# Varying a minibinder against ribosome-binding factor A

The binder covers a surface of ribosome-binding factor A from Atribacterota that spans the N-terminus and first helix, a patch of β-strands, and one face of the C-terminal helix. It is a 75-residue minibinder with three helices.

Target sequence: MKSYRSQRLAELIKREIATMVLSDAADPRIKRMTITHVNITPDLKIARIFVTFPGNKNEVEESFQALLKASRFIRSHISQNIRIRYMPEIEFIYDTSLEKAYQVIDLINQIGRKNGS

Starting binder sequence: PGREEEERLIRENTESMRADFKELRKLVKAGDAKRFKKLMEEIIAKYKNNKYIDREEFYDYLDDMLEVSKEKLNQ

Predicted structure:
Amino acid sequence: MKSYRSQRLAELIKREIATMVLSDAADPRIKRMTITHVNITPDLKIARIFVTFPGNKNEVEESFQALLKASRFIRSHISQNIRIRYMPEIEFIYDTSLEKAYQVIDLINQIGRKNGS
Amino acid sequence: PGREEEERLIRENTESMRADFKELRKLVKAGDAKRFKKLMEEIIAKYKNNKYIDREEFYDYLDDMLEVSKEKLNQ
């Protein structure tokens, strides 16, 4: 369950990464990142950062791989700009929620056709 | 918002999300594709960028709905 402490830390992390991206990050593949959500475990040890990128499948994959390679640098930047005792581990996750939702809708439409044509 | 208000919003949005997915599950079992699509679109609009819910729990519900839908299709 999400707590006040984890929610506030998630907001700070989201803001700091957004600021870093706007300040002309070195890698243009990361500049178009959108952070959809930050989820932090209740013990504050892991921060899962959900992201999307514009573009086709290959462009998204390249952008995500560039982000993963920059993960340690991004974590270091955040820890220097947010006053916290212990910086959580950072995991970047590509946000598939919309794709999953449309897959379910498509399957349900198939069920509707199968049962009542 | 203060700590107390934010905790209330977290609780309320979490409870609302769980109730919405319970209804979705009923609609899959009933085979009601029209109502399912409408409710799923409302769920996406409410929770896609909602900061008061647990994102992993949201994904778990979507995965569950995917599995239940596949099972129903294969019956």

Every structure and every effect on binding described here comes from computation, not experiment. Each round alters the current lead, the best design so far, and is compared with it. Target residues are always called the target's; all others belong to the binder.

## K37L

Is the K37L variant predicted to hold onto the target as well as the starting design? Yes, about as well.

K37, in helix 2, only grazes the target's I105, whereas leucine rests against both that residue and the target's I108. A nonpolar side chain suits these isoleucines, but the added contact brings no clear advantage, so K37 stays.

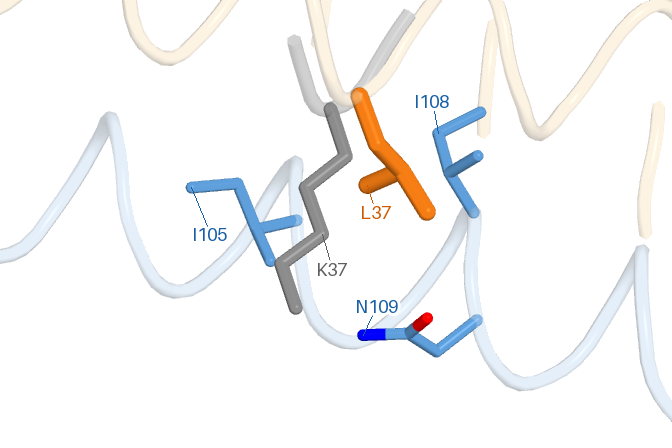
K37L beside target I105, I108 and N109, with the old side chain in gray, the new one in orange and target residues in blue. In every panel, a dashed line is a polar contact in that particular model; the text goes by what most predictions agree on, which may be fewer bonds.

## D54G

Is predicted binding lost with D54G? No, it is preserved.

Aspartate and glycine at this loop position both sit at the edge of contact with the target's K2 and N39, which suggests that the side chain contributes little in this design. The lead keeps D54.

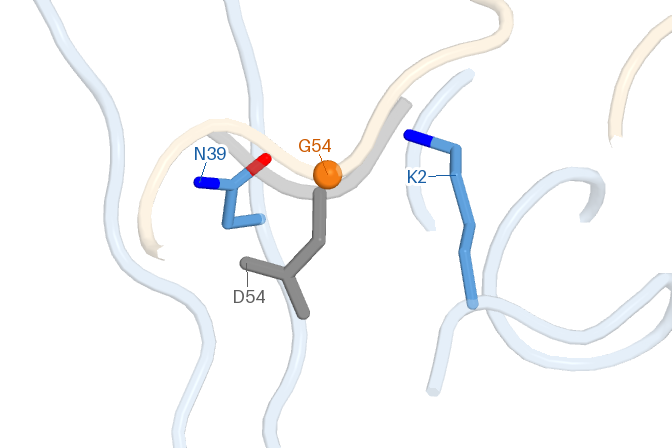
D54G with target K2 and N39.

## Q75E

Does Q75E make a better, worse or equivalent binder? An equivalent one, by prediction.

The terminal Q75 has a backbone hydrogen bond with the target's K114. Glutamate might seem a natural partner for that lysine, yet it makes no lasting contact with the target. The bond appears dispensable, but with nothing gained, Q75 remains.

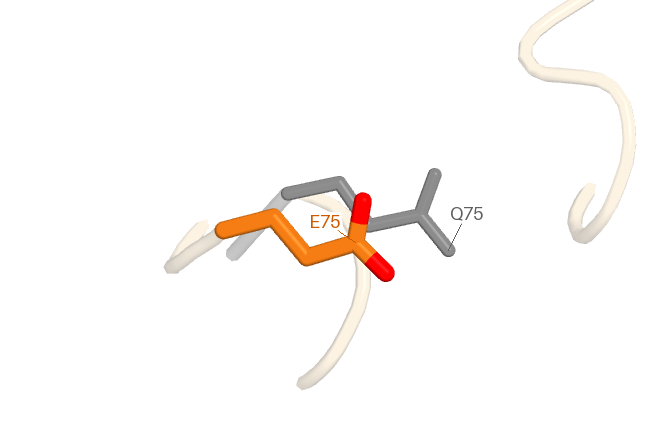
Q75E, with no target residue near enough to be drawn.

## Y59L

Is the Y59L variant expected to grip the target as well as before? Yes, and far better.

Y59, in helix 3, lies against the target's F50, D95 and S97 and hydrogen-bonds to that aspartate. Leucine gives up the aspartate but keeps the other two. Nearby, I53 and R55 gain backbone hydrogen bonds to the target's H37 and N39, respectively, and E56 comes to rest on the target's F50.

The smaller side chain probably lets this stretch settle against the target's strands, more than repaying the lost bond. Y59L joins the lead.

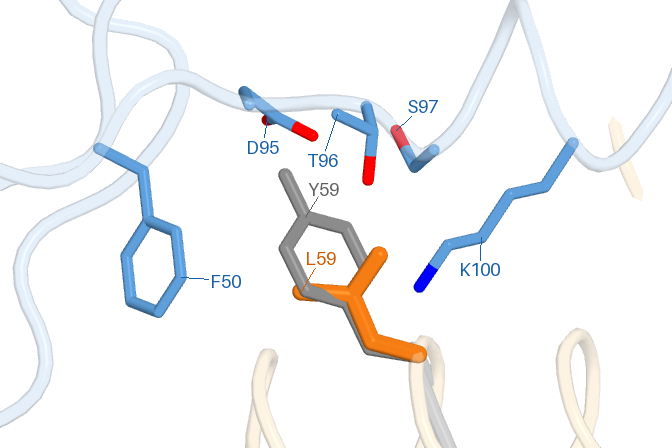
Y59L among target F50, D95, T96, S97 and K100.

## G31A

Does G31A cost any computed binding? No, it stays about level.

G31, in the loop before helix 2, just brushes the target's S117. Alanine also approaches the target's I111 and N115, but all these contacts are marginal, so the extra methyl group seems to find little to do. G31 is retained.

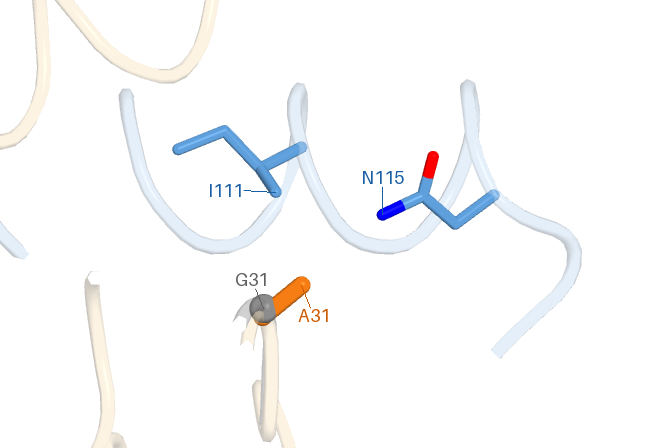
G31A near target I111 and N115.

## R3Q

Is the modelled binder better, worse or equivalent with R3Q? Equivalent.

Arginine and glutamine at this helix 1 position both lean on the target's Y4. Either can lay methylene groups against an aromatic ring, so the positive charge seems unnecessary. The lead is unchanged.

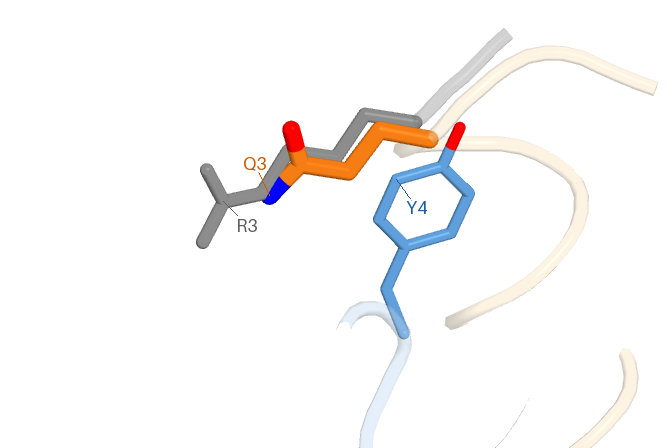
R3Q beside target Y4.

## R3W+R55T

Does the R3W+R55T variant still hold on as well as the current lead? No, it is predicted to hold on less well.

W3 maintains the contact with the target's Y4. In the lead, R55 of helix 3 lies against the target's H37 and F50, and forms a backbone hydrogen bond to target N39, a salt bridge to target D95 and a hydrogen bond to target S97. Threonine keeps only the histidine and phenylalanine, adding a hydrogen bond to the former. E56 also leaves the target's F50, although K51 and I53 gain backbone bonds to the target's K2.

Losing arginine's reach and charge is the likely cost, but neither substitution is tested alone. Both are dropped.

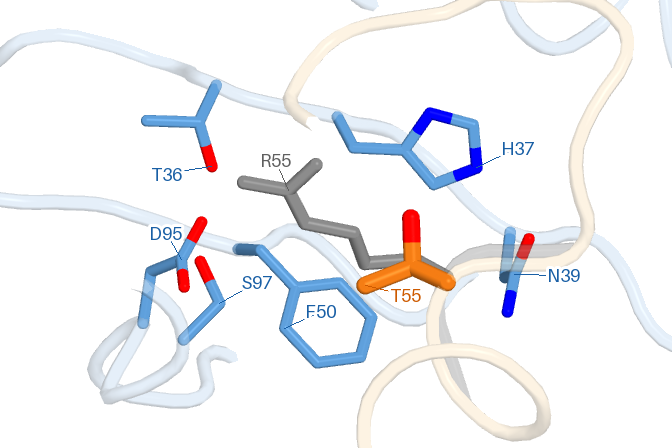
R55T with target T36, H37, N39, F50, D95 and S97.

## M40Y+K72I

Is binding lost with M40Y+K72I? Yes, predicted binding declines.

M40, in helix 2, nestles against the target's A101 and I105. Tyrosine keeps the alanine, loses the isoleucine and hydrogen-bonds to the backbone of the target's S97. In helix 3, I72 preserves lysine's contact with the target's I111 and adds a backbone bond to target K114. Elsewhere, L73 gains target L107, while L62 loses target A101.

A rigid ring may fit this nonpolar face less well than flexible methionine, though K72I could share responsibility. Neither is kept.

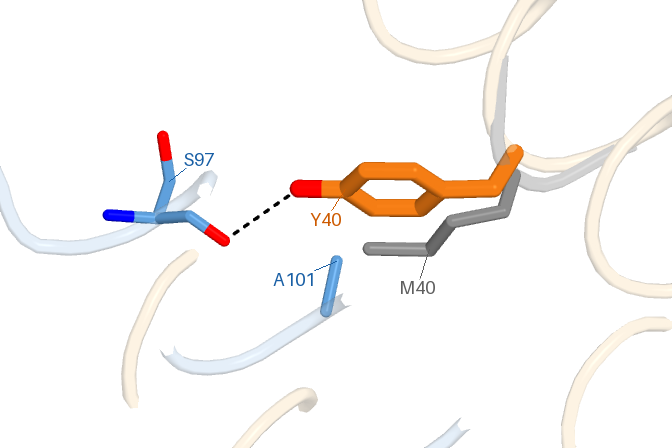
M40Y near target S97 and A101, with the old binder laid onto the new pose.

## E6H+E7F

Does E6H+E7F give a better, worse or equivalent binder? A worse one, in the computation.

Both helix 1 positions touch the target's Y4 before and after. H6 removes a negative charge close to the target's E11 and hydrogen-bonds to target Q7, which looks locally helpful. However, I10 parts from the target's K2 and S3, and K51 loses its backbone bond to target Q7. These losses may outweigh the local relief. Both glutamates stay.

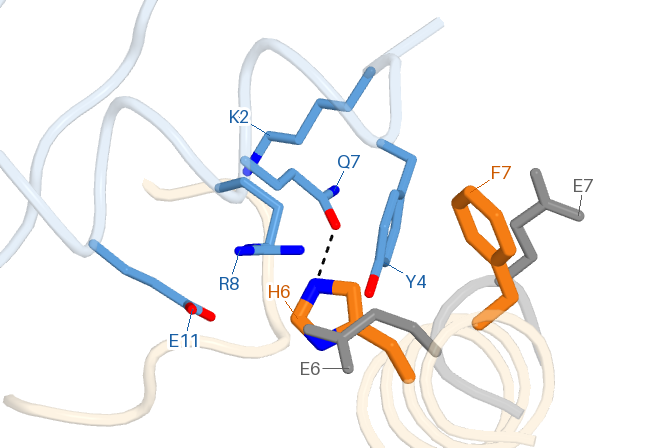
E6H+E7F with target K2, Y4, Q7, R8 and E11.

## K51H+E56H

With K51H+E56H, is the modelled hold on the target as good as before? No, it is weaker.

Loop residue K51 and helix 3 residue E56 form salt bridges with the target's E11 and R48, respectively. The histidines keep the same neighbors, and H51 hydrogen-bonds to target E11, but both bridges vanish. R55 also loses its backbone bond to target N39, I10 leaves target S3, and K37 trades target I105 for a hydrogen bond to target N109.

Histidine, being mostly neutral, is probably a poor replacement in at least one of these charge pairs. The lead stands.

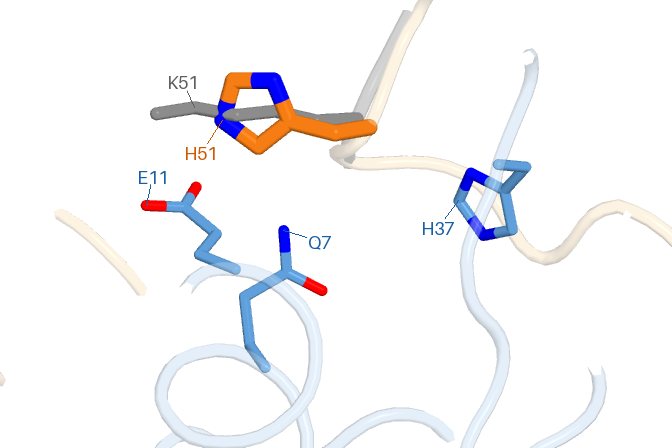
K51H with target Q7, E11 and H37.

## K48Q+L66I

Is any predicted binding lost with K48Q+L66I? No, it is gained.

Loop residue K48 has no consistent partner on the target, whereas glutamine hydrogen-bonds to the target's S97 and lies against target L98. In helix 3, I66 keeps leucine's contacts with the target's K100 and Q103 but releases target V104, which M40 picks up. L59 gains target K100, and K37 loses target I105.

The new polar contact and the rearranged packing could each contribute. Both substitutions enter the lead.

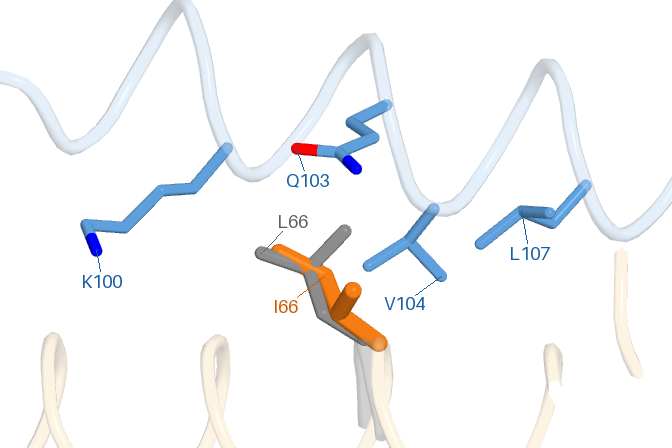
L66I among target K100, Q103, V104 and L107.

## I53V+F58Y

How does I53V+F58Y compare: better, worse or equivalent? It is a better predicted binder.

Loop position 53 keeps its backbone hydrogen bond to the target's H37, and position 58 in helix 3 still rests on the target's S97. L59 loses its contact with target K100. These contacts do not explain the improvement. The pair is carried forward.

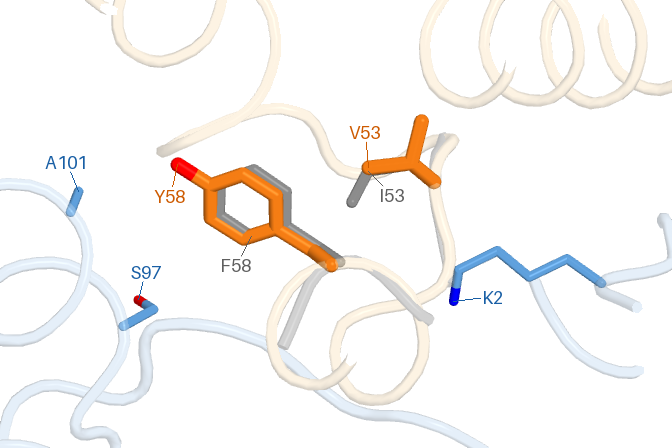
I53V+F58Y with target K2, S97 and A101.

## V53W+N74Y

Does the V53W+N74Y variant hold onto the target as well as the current lead? No, its predicted hold is far weaker.

W53 retains the backbone bond to the target's H37, and position 74, at the end of helix 3, only skims the target's K114 either way. R55 gains a hydrogen bond to target S97, but G31 and Q75 lose backbone bonds to the target's N115 and K114, respectively.

Bulky tryptophan may strain a loop that accommodates isoleucine and valine. Its effect is not isolated, however, and the contacts hardly account for so large a drop. Both substitutions are discarded.

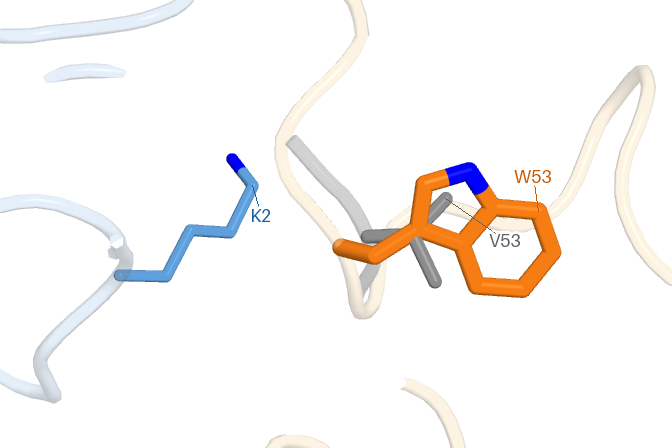
V53W beside target K2.

## A33L+F36Y

Does computed binding suffer with A33L+F36Y? No, it is preserved.

In helix 2, A33 scarcely reaches the target's I108 and G112, while leucine makes firm contact with target I111. F36 touches the target's V104 and I108, but tyrosine keeps only the latter. K37 gains a hydrogen bond to target N109, and G31 loses its bond to target N115. Gains and losses may cancel, and the lead stays as it is.

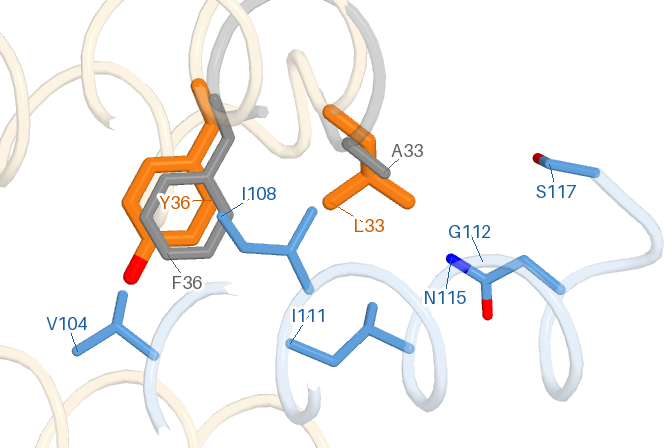
A33L+F36Y with target V104, I108, I111, G112, N115 and S117.

## D63Q

Is D63Q expected to bind better, worse or equivalently? Equivalently.

D63, in helix 3, forms a salt bridge with the target's K100. Glutamine replaces it with a hydrogen bond, and L59 regains contact with the same lysine. A neutral polar partner appears sufficient here but offers no advantage, so D63 remains.

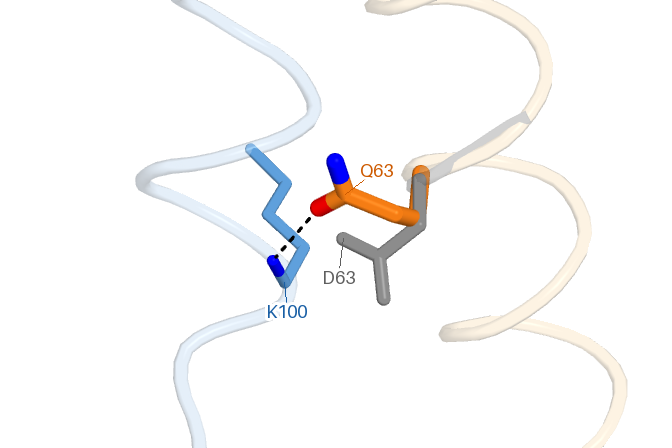
D63Q beside target K100.

## R3E+F36A

Is the R3E+F36A variant predicted to hold on as well as before? Yes, about as well.

E3 still meets the target's Y4 despite the reversed charge. A36 keeps target I108 and loses target V104. V28 gains contact with that isoleucine as M40 loses it, while E7 adds contact with the target's S3 and a hydrogen bond to the backbone of target Y4. These adjustments may offset the missing ring. Neither substitution is adopted.

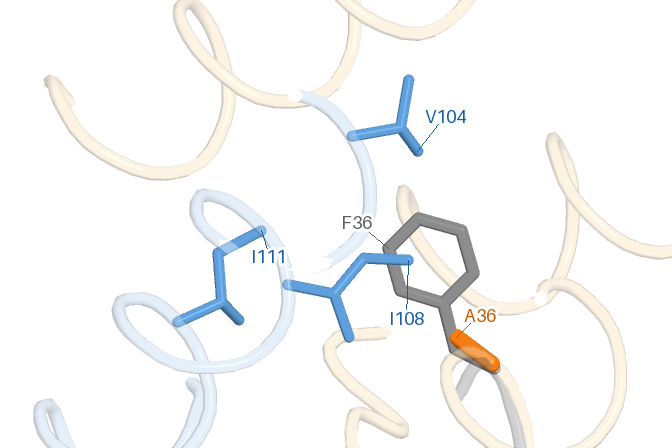
F36A with target V104, I108 and I111.

## K48Q+I53V+F58Y+Y59L+L66I

The best design overall combines these substitutions. It is predicted to bind far better than the starting design, and its interface is modelled with confidence.

Final binder sequence: PGREEEERLIRENTESMRADFKELRKLVKAGDAKRFKKLMEEIIAKYQNNKYVDREEYLDYLDDMIEVSKEKLNQ

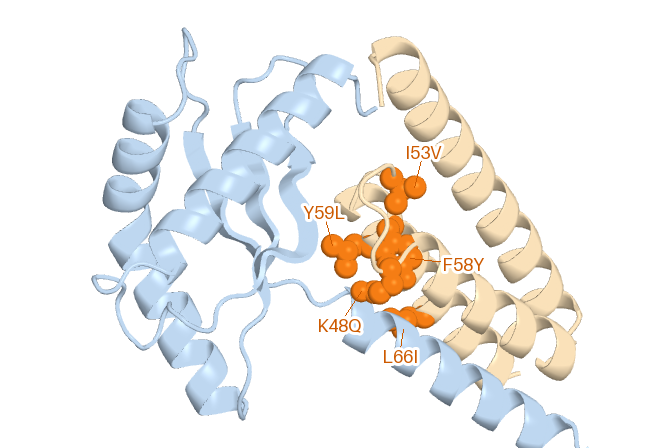
The whole final complex, with the target in pale blue, the binder in pale orange and the side chains that differ from the start as orange spheres.

## What this target wants from a binder

At the target's strands, the predictions favor leucine over tyrosine at binder position 59, beside target F50, along with backbone hydrogen bonds from positions 53 and 55. They also favor designs that keep K51, R55 and E56 paired with the target's E11, D95 and R48, respectively, although that evidence comes from double substitutions. Q48 with I66, and V53 with Y58, are likewise favored as pairs.

Along the target's C-terminal helix, the preferred design presents nonpolar side chains, including M40, I44, L62, M65, I66 and L73. Position 36 appears tolerant in size, position 63 accepts a neutral polar residue, and position 3, against target Y4, accepts either charge.

The predictions argue against V53W+N74Y most strongly, and also against the combinations that put tyrosine at 40, threonine at 55, histidines at 51 and 56, or rings at 6 and 7. Several of these add a local hydrogen bond while contacts disappear elsewhere, so a side chain is best judged by how the whole interface is predicted to settle around it.